The surface this nanobody covers on UPF0284 protein YN1551_0030, from Saccharolobus islandicus, is mostly loops, with a few helical segments alongside. It mixes hydrophobic side chains, exposed backbone, and polar and charged groups.

Target sequence: MIKEYYGAETFILNKDFAYILVIGTTDVSLIPGLTIAGATPELTHFTPAADAEYVLLGKCKSINTIPVSPTGIPTPALLTRASLSFINPLKIVVNAGSRILPKIPYIDLQGEPGKDIRKQALSMEKVNNIMENSIKLGEELSNEYELIMIGESIPAGTTTAMATLLALGYDAMDKVSSASPDNPKELKRKVVEEALRNLPTDSLQRLAKVSDPVLLGVAGTSLGFKGKILLAGGTQMTAAAAIINEFDKNKLKDITIGTTKWIVEDKFADMLSLAKQVGVKVLASMLDLSISAYEGIRAYEKGYVKEGVGAGGSAIMALVRGVSNNTLVRKIDELYSELVGSNNLHI

Starting nanobody: QVQLVETGGGLVQPGGSLRLSCTASGFTFSDYAMNWVRQAPGKGLEWLSGISYSGGSTSYADSVKGRFTISRDNAKNTLYLQMNSLQPDDTAVYFCAREGYWSDTYKPFDYWGQGTQVTVSS

Computed backbone of the complex, before any changes:
């Protein structure tokens, strides 16, 4: 049920851990062709807050329901909550820079929402705030935990991840994942090529120009933490690992990316190539959702949703503790049925 | 090339009915959820209805619930919207939209047709 790449091992994961969900927004998500013209930005900007609220509370406060496509395909936060219900770890929400703040307790990194990377994503002041405060968080967590899992929620985060990897010298053009089977590579390429013009030579200044607050928050928390880290996400976590490696060459030995099979098997991207270049180990959840009673959940098997909010990593954590695929799917279906019944969705 | 072509628009009297069709090509139609969206003169886009890739689940905006019916025929690569009890404020350009995947970009519709005009007037 778990595939191992580049020397990744599962035995280190059977320890008490805290789940750290880092949230933020970027104006890259507003670039035409990356969102529909005339669509309200409310759902896009609310996604990180809604995901965080759902993972912690089992309901949303910032919007009436969890983020769901018009035809009933839910956010991966539903998968994360289902998996973590068998473990019940401490869950910590970290605001790295979200336009919409969640209506729950969170740690504030004193960052800002990312601006358009074609100009300047973040001010150096806010980059320094995010890095300093996330490093401190990681150091504080080291007093209580030998293991943490870090997830992310940020719309358009794979575009900023590609820009970040390229700005740090990795061969990342067209290798990041997309939700679409068509993968809008031409638009992503154009945005990223413009962002990479006139890069400063200093690494932190490059990150200020082309990254996002969530990548910095994930990287800083990892840099400060003294134990083992599961980076729960997709190709964005290879960018986080690249940032970590830029500032501490020895840190990646303690880091594993935990992702989904839909990320690793995406033929329009190449997450494993990125992980190999960066030198980070990978675990993939082989969770099979085809046995779900609900079309909205089975849609994951077609690649409708590949990763987010720690879905792959949380499934891995449940699987290593002996939770079966059937048990996970029954819990996912239970949570989904509550969503449909509670919100009167017509699925 | 992904293409969505709407047909079936036209002039209709208040209380009348119209059936829109959207013919899809350039992709595996049965792999995608599909939606109808309209734009009235001088107004923004309004989502109307969605249907899952298999046709097993449908959803409707409150403004059209009970009057409009979405359906699909995957063998014919065609999406339909049956519109009943039409009123003057249903006058708009009606677009067929392919539902994009949920991911790093929340992008519900990745490809659109050119639209078909529906005019409800006595």
């Amino acid at each position: 049920m778990i595939k191992e790449y580049y020397g990744a091992e599962t035995f280190i994961l059977n320890k008490d851990f805290a789940y750290i969900l880092v949230i933020g927004t970027t104006d890259v998500s507003l670039i035409p062709g990356l969102t529909i013209a005339g669509a309200t930005p409310e759902l896009t900007h609310f996604t990180p807050a809604a995901d965080a609220e759902y993972v912690l509370l089992g309901k949303c406060k910032s919007i009436n329901t969890i983020p769901v496509s018009p035809t009933g395909i839910p956010t991966p936060a539903l998968l994360t909550r289902a998996s973590l219900s068998f473990i019940n770890p401490l869950k910590i929400v970290v605001n790295a820079g979200s336009r919409i703040l969640p209506k729950i307790p969170y740690i504030d990194l004193q960052g800002e929402p990312g601006k358009d990377i074609r100009k300047q994503a973040l001010s150096m002041e806010k980059v320094n705030n995010i890095m300093e405060n996330s490093i401190k968080l990681g150091e504080e967590l080291s007093n209580e935990y030998e293991l943490i899992m870090i997830g992310e929620s940020i719309p358009a985060g794979t575009t900023t991840a590609m820009a970040t990897l390229l700005a740090l010298g990795y061969d990342a053009m067209d290798k990041v994942s997309s939700a679409s089977p068509d993968n809008p590579k031409e638009l992503k390429r154009k945005v990223v090529e413009e962002a990479l013009r006139n890069l400063p030579t200093d690494s932190l200044q490059r990150l200020a120009k082309v990254s996002d607050p969530v990548l910095l928050g994930v990287a800083g928390t990892s840099l400060g933490f003294k134990g083992k880290i599961l980076l729960a996400g997709g190709t964005q976590m290879t960018a986080a690992a690249a940032i970590i490696n830029e500032f501490d060459k020895n840190k990646l030995k303690d880091i594993t990316i935990g992702t989904t099979k839909w990320i690793v098997e995406d033929k329009f991207a190449d997450m494993l190539s990125l992980a190999k270049q960066v030198g980070v180990k990978v675990l993939a959840s082989m969770l099979d959702l085809s046995i779900s009673a609900y079309e909205g959940i089975r849609a994951y098997e077609k690649g409708y949703v590949k990763e987010g909010v720690g879905a792959g990593g949380s499934a891995i954590m449940a699987l290593v503790r002996g939770v079966s695929n059937n048990t996970l799917v029954r819990k996912i279906d239970e949570l989904y049925s509550e969503l449909v019944g509670s919100n009167n969705l017509h699925i | 090339q992904v293409q969505l072509v709407e047909t079936g628009g036209g002039l209709v009297q208040p209380g009348g009915s119209l059936r829109l069709s959207c013919t899809a090509s350039g992709f595996t139609f049965s792999d995608y959820a599909m939606n109808w969206v309209r734009q009235a003169p001088g107004k923004g886009l309004e989502w109307l209805s969605g249907i899952s890739y298999s046709g097993g689940s449908t959803s409707y905006a409150d403004s059209v619930k009970g009057r409009f019916t979405i359906s699909r025929d995957n063998a014919k690569n065609t999406l339909y919207l049956q519109m009943n009890s039409l009123q003057p404020d249903d006058t708009a350009v009606y677009f067929c939209a392919r539902e994009g995947y949920w991911s790093d970009t929340y992008k519900p519709f990745d490809y659109w047709g050119q639209g078909t005009q529906v005019t409800v007037s006595s």

All structures and changes in binding described here are computed, not measured. Numbering runs sequentially along each chain rather than following an antibody scheme. Every substitution is in the binder, and each mutant is compared with the current lead, initially the starting nanobody, which has no reliably predicted binding mode.

## Mutant 1: N35Y, K107W

N35Y in CDR1 with K107W in CDR3 is predicted to be neutral. The added aromatics leave the nanobody without a convincing placement, so the starting sequence remains the current lead.

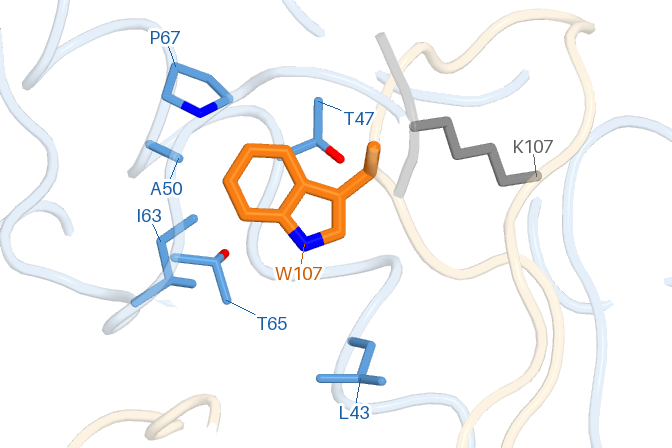
K107W near target L43, T47 and P67, with the old binder overlaid on the new pose, the old side chain gray, the new one orange and target residues blue. Throughout, dashed lines are the polar contacts of just the one model drawn; a bond that most other predictions lack is treated as absent in the text.

## Mutant 2: S57N, T105I

Pairing S57N in CDR2 with T105I in CDR3 leaves predicted binding equally poor. The pose is still too uncertain to interpret, and neither substitution is kept.

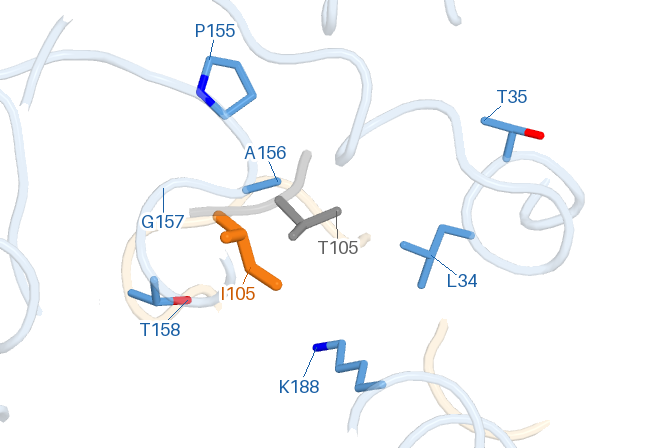
T105I with target L34, P155, T158 and K188.

## Mutant 3: S103R, K107G

Together, S103R and K107G in CDR3 are predicted to strengthen binding greatly. A defined pose appears, in which binder R103 forms a salt bridge with target D51, a hydrogen bond to S153 and a backbone-to-backbone hydrogen bond with A156. Binder G107 has no consistent partner.

Arginine plausibly anchors the loop while glycine gives it room to bend, though this mutant cannot separate the effects. It becomes the current lead.

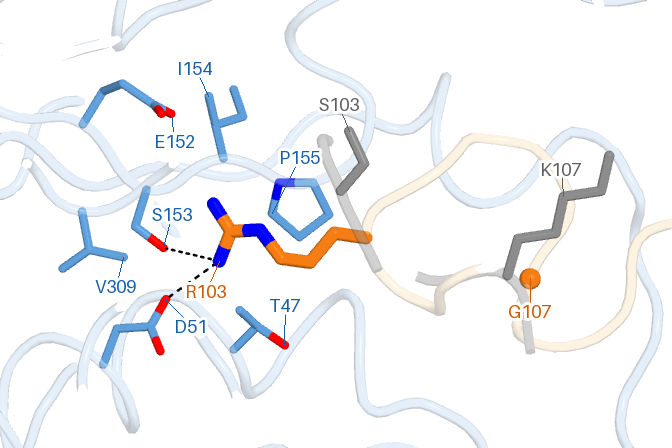
S103R and K107G with target T47, D51 and S153, the old binder overlaid on the new pose.

## Mutant 4: G107K

Restoring lysine with G107K is predicted to be strongly deleterious. The lysine rests against target L34, but binder L45 loses its backbone hydrogen bond with target A37, and binder Y32 loses its bond to the target D182 backbone. With the loop as it stands, lysine seems to disturb the wider fit, so G107 stays.

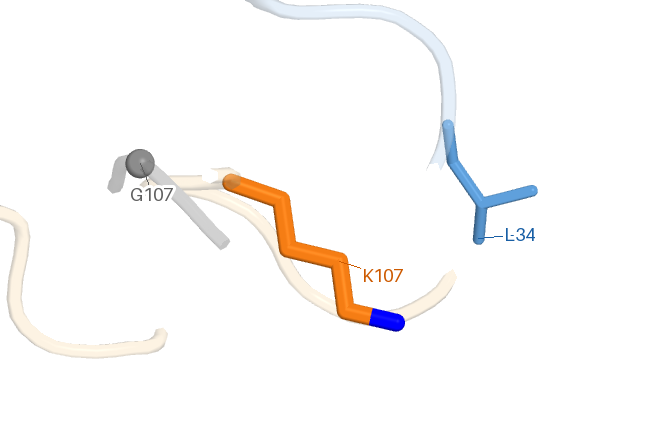
G107K beside target L34.

## Mutant 5: A33N, G55H, S57T

The calculation strongly disfavors A33N in CDR1 combined with G55H and S57T in CDR2. In the current lead, binder A33 lies against target T71 and hydrogen-bonds through its backbone to Y304. Binder G55 grazes target E295, which also accepts a hydrogen bond from the binder S57 backbone.

The mutant loses any reliable pose and is dropped. Crowding at these small residues is a reasonable guess, but no single substitution can be blamed.

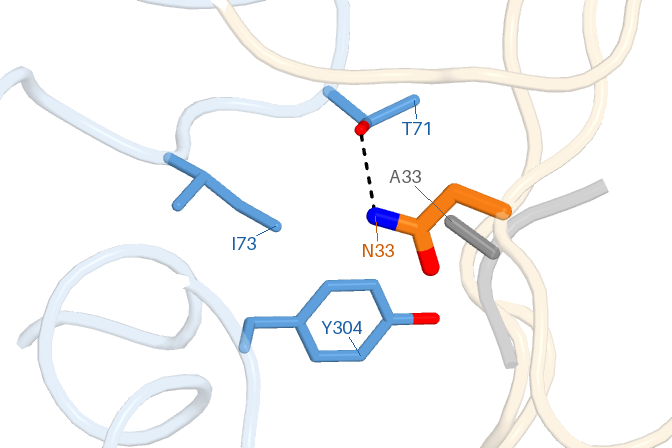
A33N with target T71, I73 and Y304.

## Mutant 6: G100S

G100S in CDR3 is expected to enhance affinity. Serine, like glycine, only brushes target S180 and Y304. Elsewhere, binder D110 gains contact with target P184, while binder W102 loses packing against target T47 and binder D104 loses a hydrogen bond to the target S180 backbone.

These contacts do not clearly explain the gain, which may come from a less flexible loop. S100 joins the current lead.

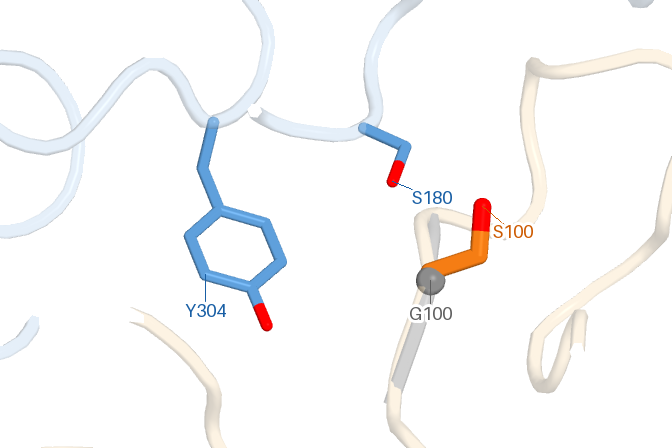
G100S beside target S180 and Y304.

## Mutant 7: D104E, Y106G, G107K

The CDR3 combination D104E, Y106G and G107K is predicted to be tolerated, with no real gain. Binder E104 preserves the salt bridge to target K188 and adds a hydrogen bond to T158. Removing the tyrosine gives up hydrogen bonds to the target backbone at P184, E186 and L187, while the lysine picks up target I31 and L34. Gains and losses appear to cancel, and the current lead is unchanged.

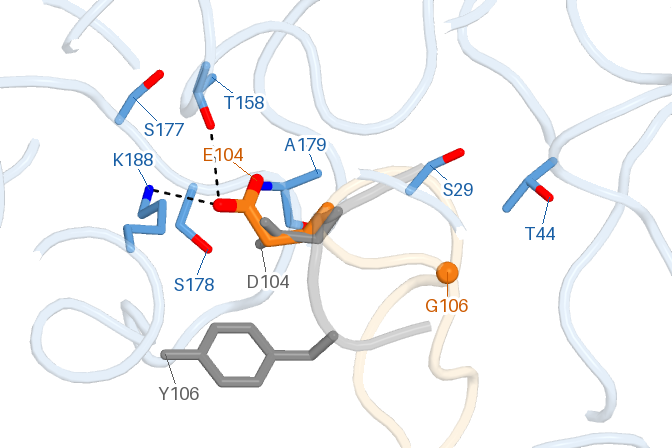
D104E and Y106G with target S29, T44, T158, S178 and K188.

## Mutant 8: W102T, F109M

W102T with F109M, both in CDR3, is predicted to weaken binding sharply. Binder W102 sits against target L43, P67, V68 and S69 and hydrogen-bonds to T47, whereas threonine touches A179 instead. At binder position 109, methionine keeps target P70 but exchanges I36 and A39 for A37.

The whole pose shifts, suggesting that one or both aromatic side chains hold it in place. Both substitutions are discarded.

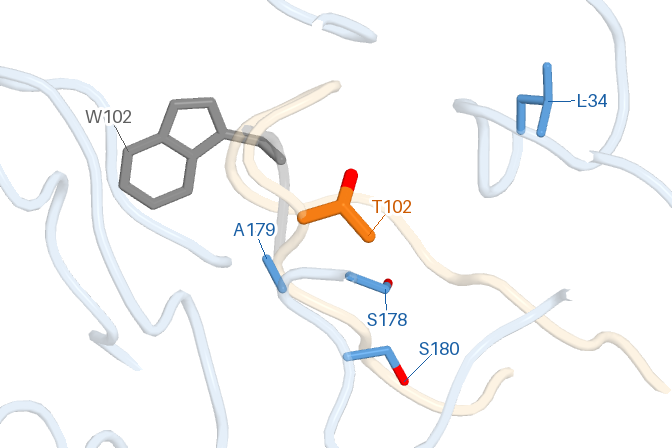
W102T with target L34, S178, A179 and S180, the old binder overlaid on the new pose.

## Mutant 9: S59Y, Y106S, G107K

Little change in affinity is expected from S59Y in CDR2 together with Y106S and G107K. The hydrogen bond from binder position 59 moves from the backbone of target P70 to that of T71. Binder S106 bonds to target S29 and T44 in place of the stretch from P184 to L187, and the lysine touches target I31. The exchange looks roughly even, and nothing is carried forward.

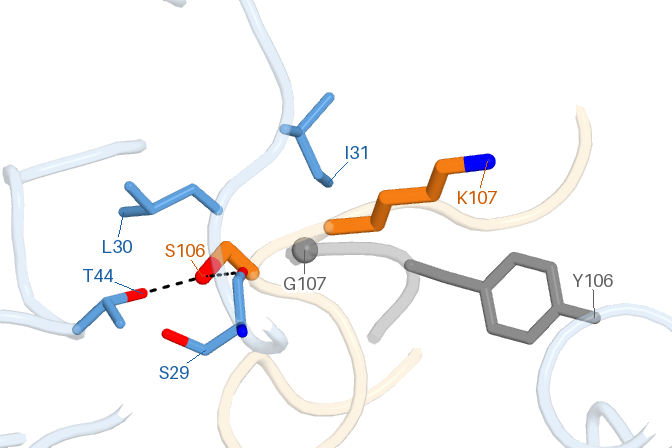
Y106S and G107K with target S29, I31 and T44, the old binder overlaid on the new pose.

## Mutant 10: W102I

On its own, W102I is predicted to be severely damaging. Isoleucine contacts target L43 and T44, but gives up P67, V68 and S69 and the hydrogen bond to T47. Hydrophobicity alone seems insufficient at a site that suits the broad indole ring and its NH donor. W102 stays.

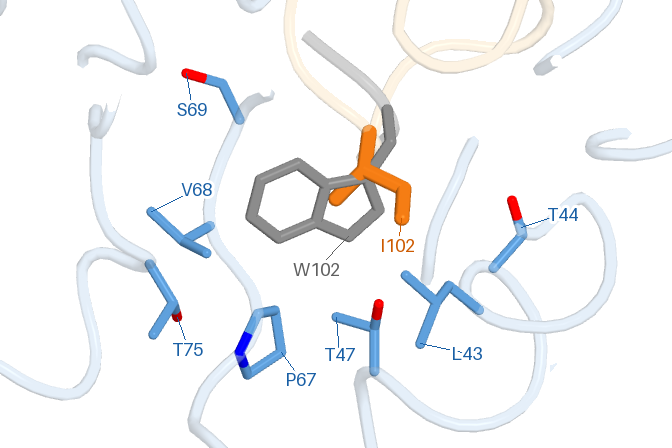
W102I among target L43, T44, T47, P67 and S69.

## Mutant 11: Y106G, G107K

Y106G with G107K is favored by the calculation. Glycine gives up the tyrosine's bonds to the target backbone and only skims target S29, I31 and T44, while lysine lies against target I31 and L187.

Since G107K is strongly disfavored beside Y106 in mutant 4, the loop may need a small or flexible neighbor to accommodate lysine. Mutant 7 differs from this one only by D104E, which suggests that the longer acid carries a cost. Y106G and G107K both enter the current lead.

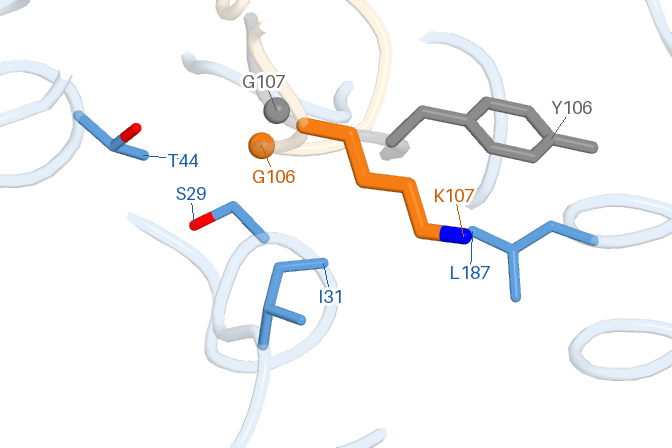
Y106G and G107K with target S29, I31, T44 and L187, the old binder overlaid on the new pose.

## Mutant 12: S59Y, S100V

Combining S59Y and S100V is expected to reduce affinity. The tyrosine reaches target T71 and L345, and valine presses more closely on target S180. However, binder R103 loses its salt bridge to target D51, and binder Y101 loses its bond to the target P74 backbone. A branched residue at position 100 may displace its loop neighbors. The current lead stands.

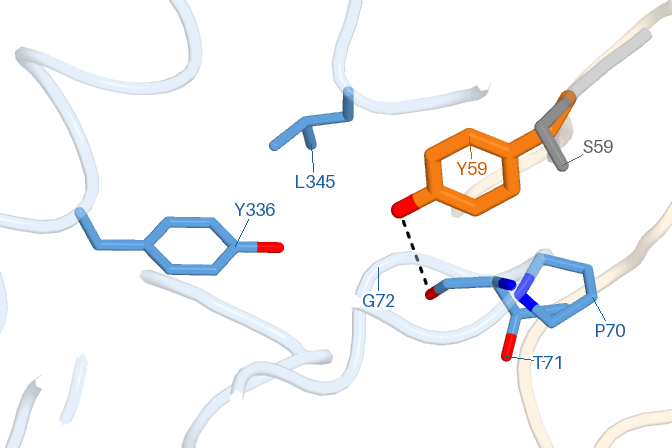
S59Y with target P70, T71 and L345.

## Mutant 13: S59Y, P108Y

S59Y paired with P108Y in CDR3 is predicted to be deleterious. Where proline hardly meets the target, the new tyrosine contacts target I36, A39, L43 and P70. Meanwhile, binder framework residues L45 and W47 lose their backbone hydrogen bonds with target A37. The extra packing probably fails to repay that loss, and the pair is dropped.

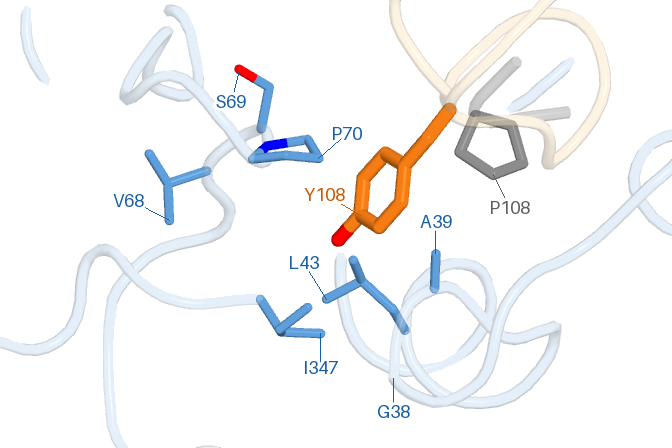
P108Y with target A39, L43 and P70.

## Mutant 14: S59Y, S100T, G106A

Weaker binding is predicted for S59Y, S100T and G106A together. The tyrosine again reaches target T71 and L345, threonine makes only glancing contacts, and alanine touches target S29. Binder Y101 loses its hold on target I73 and P74. This echoes the branched valine in mutant 12, although G106A could also contribute. None is kept.

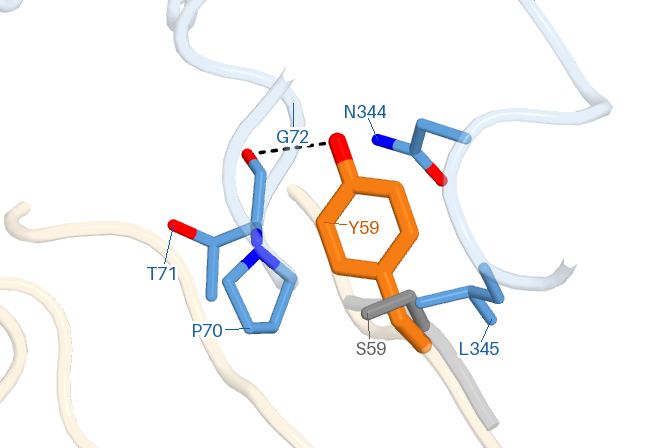
S59Y with target T71, N344 and L345.

## Mutant 15: S59Y

S59Y alone is predicted to be slightly beneficial. Tyrosine trades serine's hydrogen bond to the target P70 backbone for one to T71, and adds packing against T71, L345 and I347. Binder S57 also gains a hydrogen bond to target E295.

This suggests that the accompanying substitutions account for the losses in mutants 12 to 14. Y59 joins the current lead.

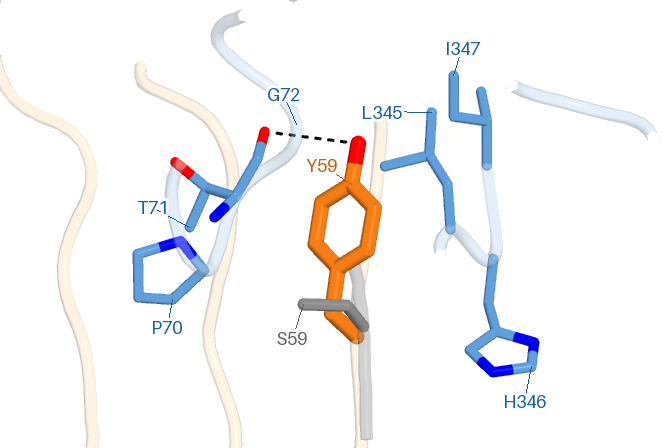
S59Y with target P70, T71, L345 and I347.

## Mutant 16: Y59S, K107Y

Y59S with K107Y is strongly disfavored by the calculation. Serine returns to the target P70 backbone. Binder position 107 goes from light contact with target P32, G33 and L187 to packing against I36, A37 and P41. Binder L45 loses target I36, and binder Y32 loses its hydrogen bonds to target D182.

Because Y59 offers only a slight benefit, K107Y is the likelier main cause, perhaps by intruding where the framework sits. The current lead is retained.

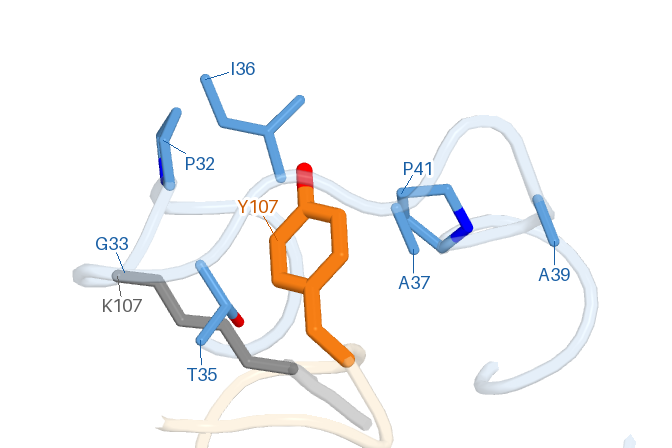
K107Y with target P32, I36, A37 and P41.

## Mutant 17: W102F

W102F is predicted to weaken binding. Phenylalanine keeps target P67, V68 and S69 but loses L43, T44 and the hydrogen bond to T47. Isoleucine covers the opposite part of this site in mutant 10, so tryptophan's advantage seems to be spanning both parts while donating a hydrogen bond. W102 is kept.

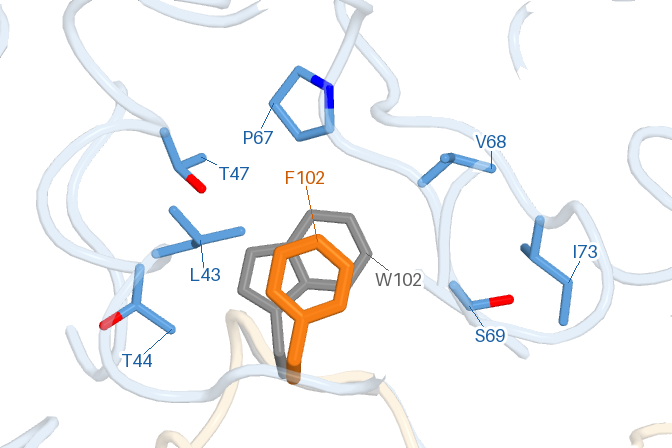
W102F among target L43, T47, P67, V68 and S69.

## What this target wants

The best design overall is mutant 15, which carries S59Y, G100S, S103R and Y106G, with position 107 back at its original lysine. It has a confidently modelled interface and is predicted to bind far better than the start.

Final nanobody: QVQLVETGGGLVQPGGSLRLSCTASGFTFSDYAMNWVRQAPGKGLEWLSGISYSGGSTYYADSVKGRFTISRDNAKNTLYLQMNSLQPDDTAVYFCARESYWRDTGKPFDYWGQGTQVTVSS

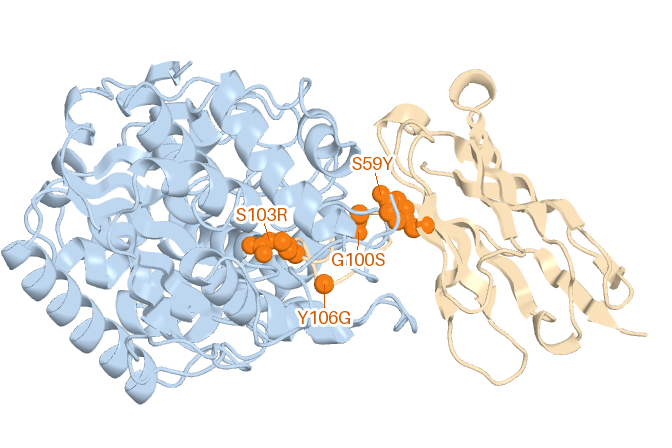
The final complex, with the target pale blue, the binder pale orange and side chains that differ from the start as orange spheres.

The predictions favor a CDR3 that combines aromatic packing with matched charges. Tryptophan at 102 spans target L43 and the P67 to S69 loop, arginine at 103 pairs with target D51, and aspartate at 104 pairs with target K188. Binder Y101 and F109 add further packing. Serine is the preferred residue among those tried at 100, and lysine at 107 is favored alongside glycine at 106.

Outside CDR3, tyrosine at 59 adds a small predicted benefit. The small polar residues of CDR2 hydrogen-bond to target E295, binder D31 and Y32 engage target K302 and D182 respectively, and framework L45 and W47 pair with the backbone of target A37. These roles are read from the model rather than tested individually.

The calculations argue against shrinking W102, placing β-branched residues at 100, putting tyrosine at 107 or 108, or enlarging positions 33, 55 and 57 together, though all but the first rest on combined substitutions. Check any new local contact against the rest of the interface, because several disfavored mutants gain packing while losing hydrogen bonds or a salt bridge elsewhere.